# Mutations of a minibinder against a bacterial zinc ribbon domain-containing protein

The starting design is a 77-residue helical minibinder that lays its second and third helices against a bacterial zinc ribbon domain-containing protein.

Target sequence, possibly a single domain of the protein: MMKTCAYCSEILDDSVMECPKCGRSMFIQTRTKAPSAGVSLKEDMALPKRTLSDLHLDILELLSEQRDFVNASQFIMSLPLENESQAQTAVMAIEEMVGAGLIEVKGRSKIRISPKGKETYDREKDLVGPE

Starting design: PSRSEIYRILQRHVEVIKRKIREEGMSLIVAMAEFGAAVMFEIRKNPEYREDFYEIMEELEEELEEFYEEVMRERNQ

On the binder's second helix, Ile29 rests against target Ala72, Val105, Ser109 and Ile111, while Phe41 lies along target Glu82, Asn83 and Glu84. Binder Val39, Met40, Tyr54 and Met57 gather around target Met77. Binder Arg44 and Glu61 hydrogen-bond to the target's Leu81 backbone and Ser73, respectively, and binder Glu65 forms a salt bridge with target Arg108.

All structures and binding effects described here are computed rather than measured. Each candidate is built on and compared with the incumbent, the best design so far.

## Valine 30 to tyrosine and methionine 32 to phenylalanine

With valine 30 changed to tyrosine and methionine 32 to phenylalanine, the candidate is a weaker predicted binder. Both second-helix positions keep their target partners, Val91 and Glu95 for residue 30 and Ser109 for residue 32, and binder Ser27 gains a hydrogen bond to target Glu95. The rings may be too bulky, but neither can be blamed individually.

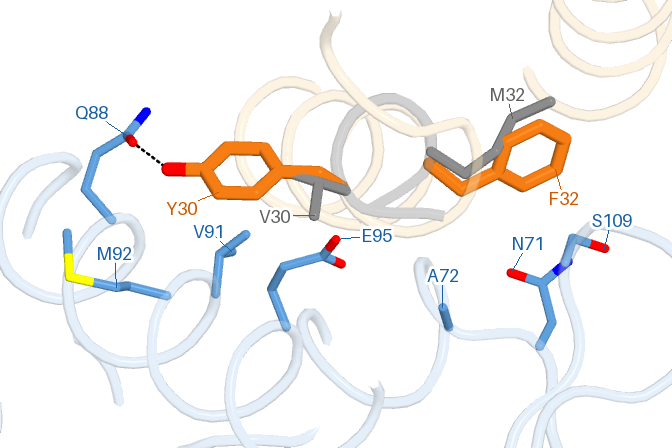
Valine 30 to tyrosine and methionine 32 to phenylalanine, with old side chains gray, new ones orange and target residues, including Val91, Glu95 and Ser109, blue. The close-ups each come from a single predicted structure, whose polar contacts are dashed; the discussion ignores those that don't recur across predictions.

## Methionine 72 to glutamine

Introduced into the binder, methionine 72 to glutamine leaves predicted affinity about the same. Neither side chain at this third-helix position engages the target steadily, and the starting design remains the incumbent.

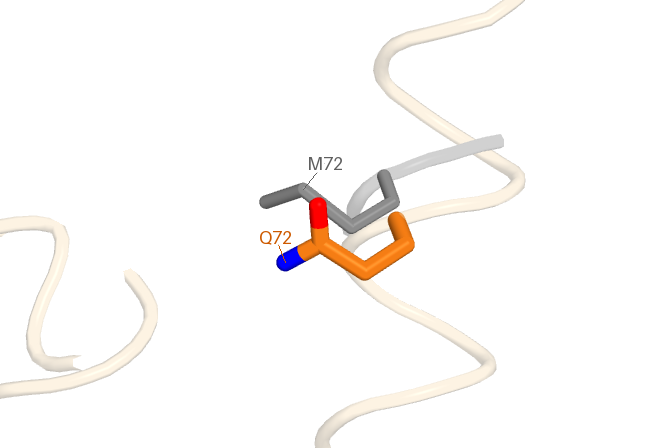
Methionine 72 to glutamine, with no target residue near enough to draw.

## Methionine 40 to glutamine

Following mutation of methionine 40 to glutamine, the complex shows impaired predicted binding. Methionine lies against target Met77 and Leu81. Glutamine keeps Met77, loses Leu81 and hydrogen-bonds to the target backbone at Ile76, Met77 and Leu79. Those bonds probably fail to repay the cost of stripping water from an amide.

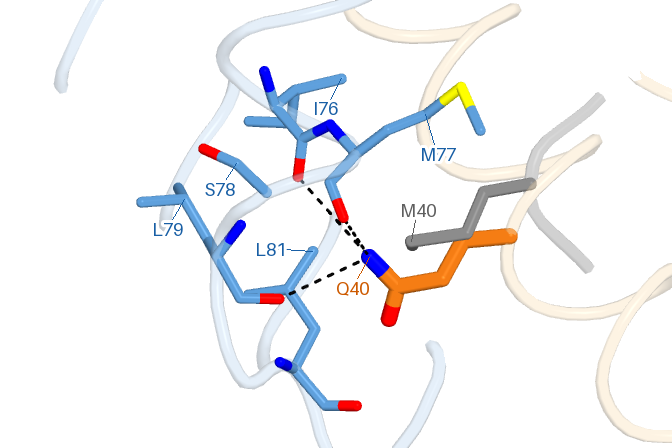
Methionine 40 to glutamine beside target Ile76, Met77, Leu79 and Leu81.

## Valine 30 to alanine

The valine 30 to alanine variant gains predicted affinity and becomes the incumbent. Valine presses on target Val91 and Glu95, whereas alanine only grazes them. Binder Ser27 gains a hydrogen bond to target Glu95, and binder Phe41 reaches target Ala87, suggesting that a smaller side chain lets the helix settle more comfortably.

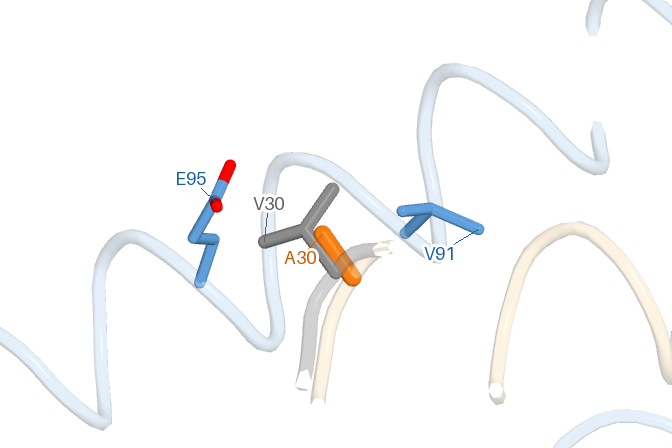
Valine 30 to alanine beside target Val91 and Glu95.

## Phenylalanine 41 to leucine

Incorporating phenylalanine 41 to leucine is expected to reduce affinity sharply. Leucine retains target Asn83 and Glu84 but loses Glu82 and Ala87, while binder Glu69 picks up target Arg108. A flat ring probably covers this stretch of the target better than a short, branched chain.

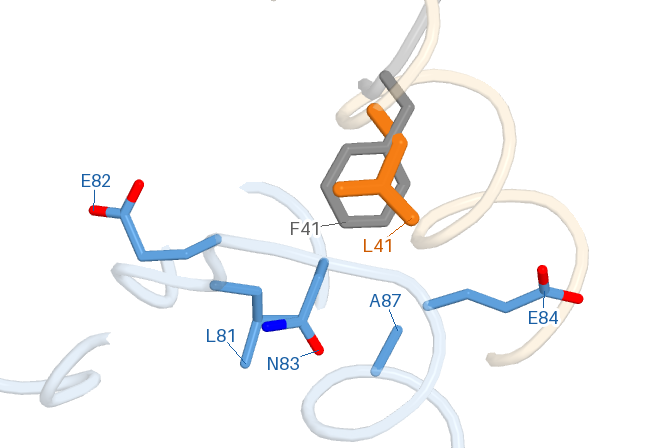
Phenylalanine 41 to leucine beside target Glu82, Asn83, Glu84 and Ala87.

## Isoleucine 29 to leucine

For isoleucine 29 to leucine, predicted binding is higher, and the mutation is carried forward. Leucine keeps target Ser109 and Ile111, gives up Val105 in this model and forms a main-chain hydrogen bond with the backbone of target Arg108. Binder Tyr68 replaces Glu65 against that arginine. Moving the side-chain branch outward may let the backbones approach.

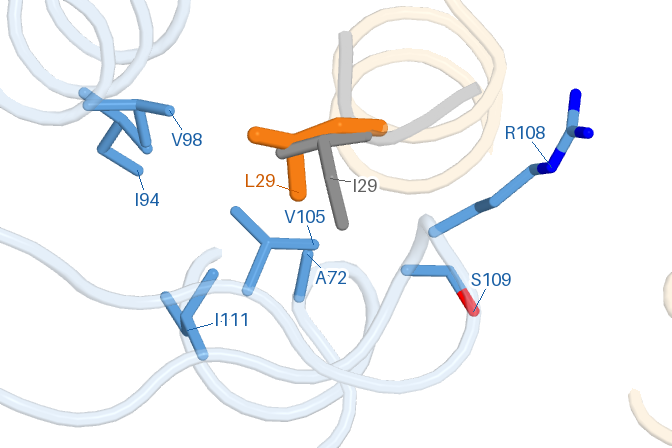
Isoleucine 29 to leucine among target Val105, Arg108, Ser109 and Ile111.

## Leucine 28 to alanine and alanine 33 to asparagine

Combining leucine 28 to alanine with alanine 33 to asparagine makes a much weaker predicted binder. The original second-helix residues contact target Arg108 and Val91, respectively, but the candidate cannot be placed reliably. Lost nonpolar surface, an amide facing a hydrophobic patch, or both could be responsible.

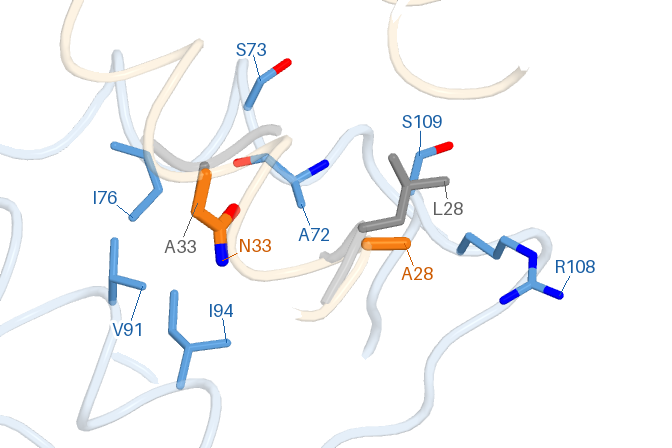
Leucine 28 to alanine and alanine 33 to asparagine, with target Ala72, Ile76, Val91 and Arg108.

## Methionine 57 to phenylalanine

Introduced into the third helix, methionine 57 to phenylalanine severely compromises predicted affinity. The ring keeps target Ser73 and Met77 and adds Gln74, and binder Ala33 gains target Ile76. These contacts do not explain the loss, though a rigid ring may fit less well than flexible methionine.

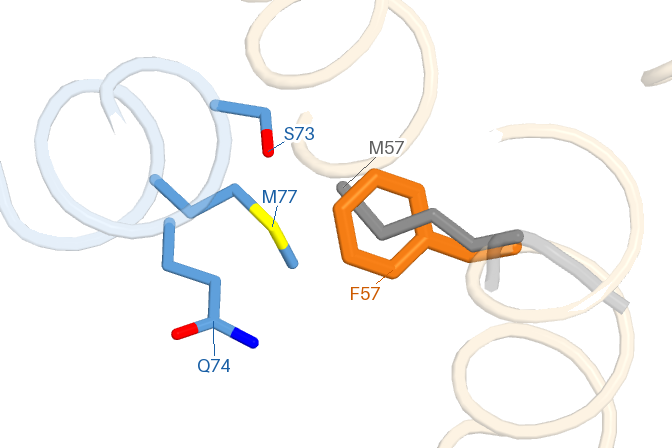
Methionine 57 to phenylalanine beside target Ser73, Gln74 and Met77.

## Isoleucine 43 to glutamine

After mutation of isoleucine 43 to glutamine, modelled binding is impaired. This second-helix isoleucine only brushes target Met77, and glutamine makes no lasting contact. Binder Val39 also loses Met77, so isoleucine may support the hydrophobic cluster from its edge.

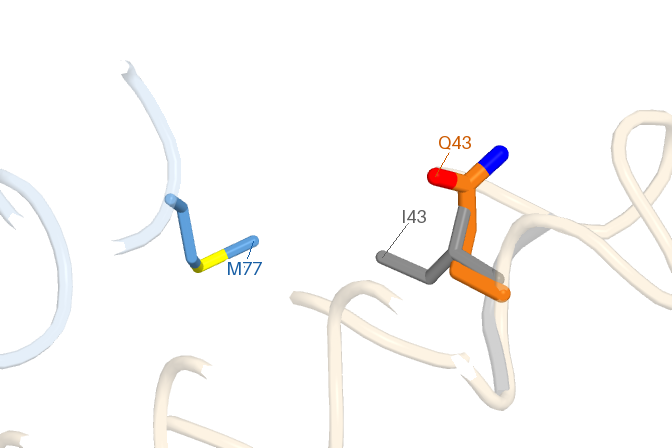
Isoleucine 43 to glutamine near target Met77.

## Alanine 30 to asparagine

The alanine 30 to asparagine variant loses much of its predicted affinity. Contact moves from target Glu95 to Val91, placing a larger, polar group against a nonpolar one. This is consistent with a tight site that favors a small residue.

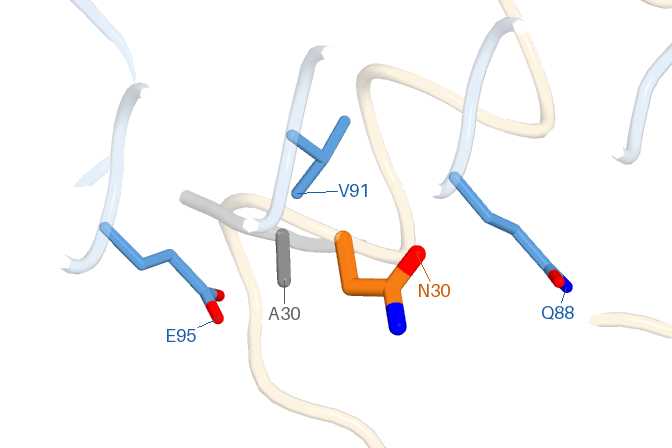
Alanine 30 to asparagine beside target Gln88, Val91 and Glu95.

## Phenylalanine 41 to tyrosine

Incorporating phenylalanine 41 to tyrosine is predicted to reduce affinity greatly. In the incumbent, the ring spans target Leu81 through Glu84, whereas the candidate has no dependable bound arrangement. The added hydroxyl may lack room or a hydrogen-bonding partner.

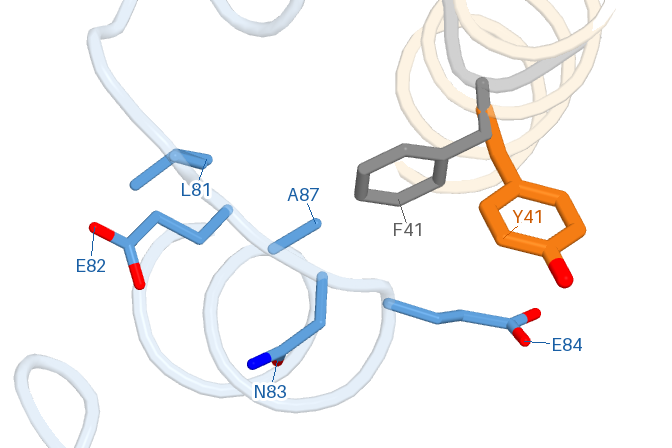
Phenylalanine 41 to tyrosine, with target Leu81, Glu82, Asn83 and Glu84.

## Glutamate 34 to proline

For glutamate 34 to proline, computed binding is far lower. Glutamate merely skims target Val91, and the candidate's placement is uncertain. Proline lacks the backbone amide hydrogen that a helix relies on, so it probably distorts the second helix.

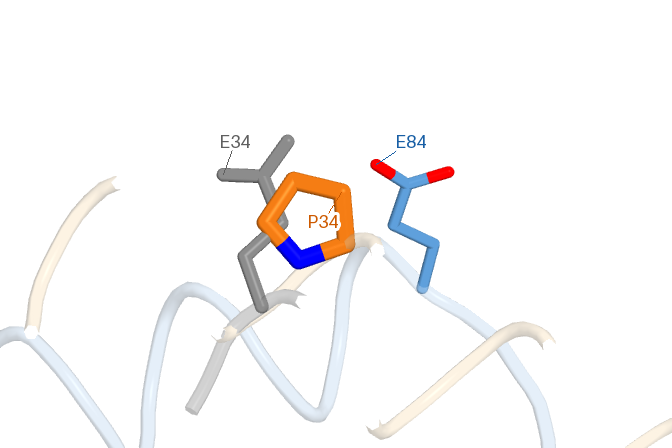
Glutamate 34 to proline, with target Glu84.

## Glutamate 61 to methionine

The glutamate 61 to methionine candidate is a stronger predicted binder and becomes the incumbent. This third-helix position trades a hydrogen bond to target Ser73 for packing against Asn71 and Ser73. Methionine may cover these neutral polar residues without the cost of partly burying a charge.

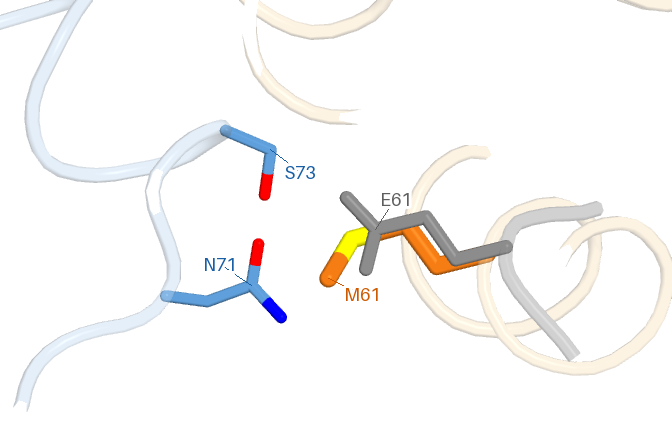
Glutamate 61 to methionine beside target Asn71 and Ser73.

## Glutamate 65 to tyrosine

Introduced one helical turn further along, glutamate 65 to tyrosine badly compromises predicted affinity. Glutamate has no persistent target contact in the incumbent, while tyrosine reaches target Arg108. However, binder Met57 loses target Ser73, and binder Met61 loses both Asn71 and Ser73, suggesting that the ring disturbs the seating of the third helix.

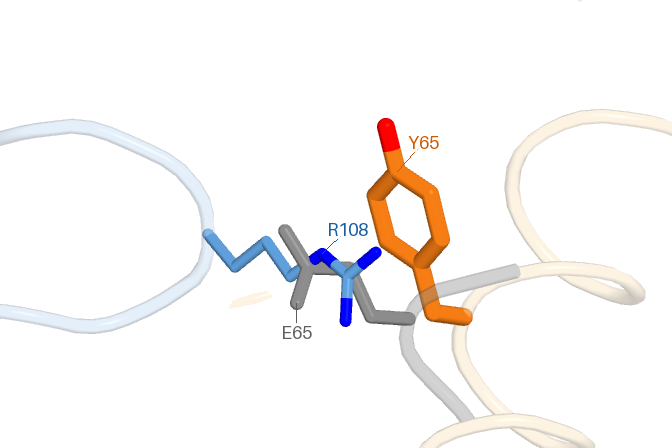
Glutamate 65 to tyrosine beside target Arg108.

## Methionine 32 to alanine

Following mutation of methionine 32 to alanine, the complex shows greatly impaired predicted binding. Methionine rests on target Ser109, whereas alanine scarcely reaches Ser73 or Ser109. Binder Met61 also loses target Asn71 and Ser73, so Met32 may brace it from the neighboring helix.

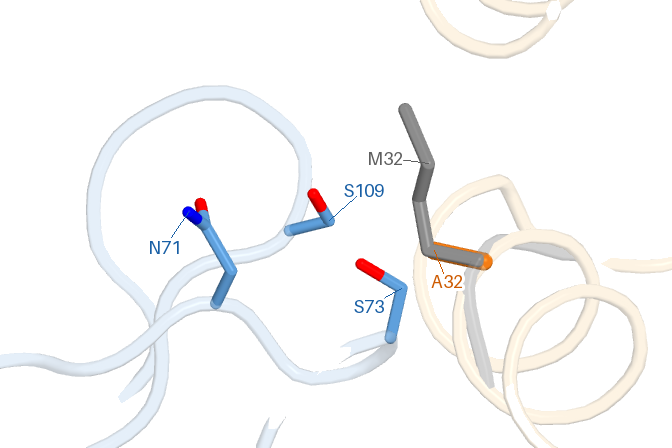
Methionine 32 to alanine beside target Asn71, Ser73 and Ser109.

## Glutamate 34 to methionine and tyrosine 68 to phenylalanine

The variant combining glutamate 34 to methionine with tyrosine 68 to phenylalanine gains predicted affinity, and both mutations are kept. Where glutamate hardly meets target Val91, methionine lies across Glu84, Ala87, Gln88 and Val91. Either ring at binder position 68 contacts target Arg108. Broader coverage of the target helix is a plausible explanation, but neither mutation is tested alone.

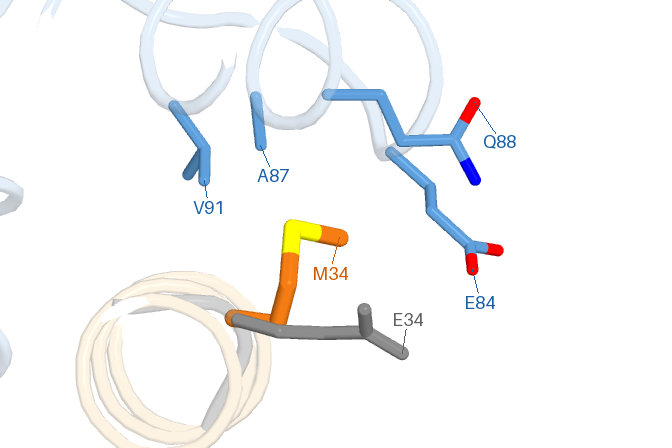
Glutamate 34 to methionine beside target Glu84, Ala87, Gln88 and Val91.

## Leucine 29 to phenylalanine and phenylalanine 68 to leucine

Incorporating leucine 29 to phenylalanine with phenylalanine 68 to leucine is expected to reduce affinity steeply. Binder residue 29 keeps target Ala72 and Ile111 and gains Ile94, but loses Val105 and the backbone hydrogen bond to Arg108. Binder residue 68 also leaves that arginine. The binder shifts, and its Lys20 loses a salt bridge to target Glu84. Crowding at 29 and removal of the ring at 68 could each contribute.

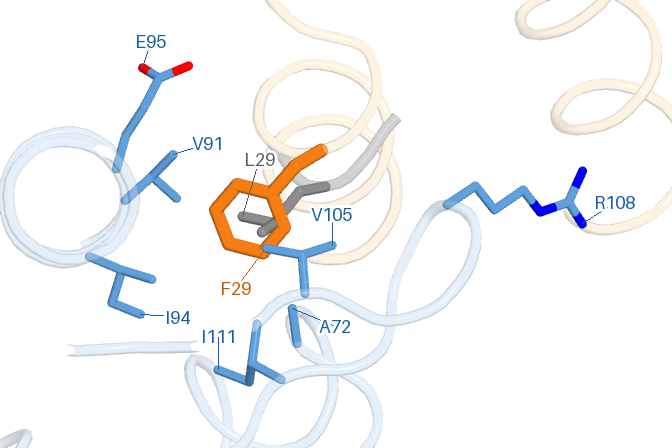
Leucine 29 to phenylalanine among target Ala72, Ile94, Val105, Arg108 and Ile111.

## The final design and what the target favors

The best design carries isoleucine 29 to leucine, valine 30 to alanine, glutamate 34 to methionine, glutamate 61 to methionine and tyrosine 68 to phenylalanine. Its predicted binding is far better than the starting design's, and its interface is modelled with confidence.

Final design: PSRSEIYRILQRHVEVIKRKIREEGMSLLAAMAMFGAAVMFEIRKNPEYREDFYEIMEELMEELEEFFEEVMRERNQ

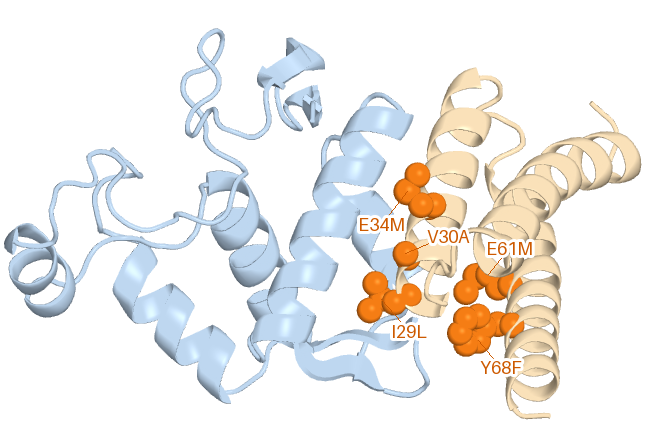
The final complex, with the target pale blue, the binder pale orange and side chains that differ from the start as orange spheres.

The predictions favor a largely nonpolar binder face with closely matched side-chain shapes. On the second helix, this means leucine at 29 near target Val105 and Ile111, a small alanine at 30, a long methionine at 32, and phenylalanine rather than leucine or tyrosine at 41. Around target Met77, they favor hydrophobic residues over glutamine at binder positions 40 and 43, and methionine over phenylalanine at 57. Methionine also suits position 61, while binder Met34 and Phe68 are supported as a pair, as is retaining Leu28 and Ala33. Binder Lys20, Ser27 and Arg44 supply polar links to target Glu84, Glu95 and the Leu81 backbone, though their importance is untested.

The predictions disfavor amides in the nonpolar face, proline within the second helix, and aromatic rings at 57 or 65, even where these add contacts.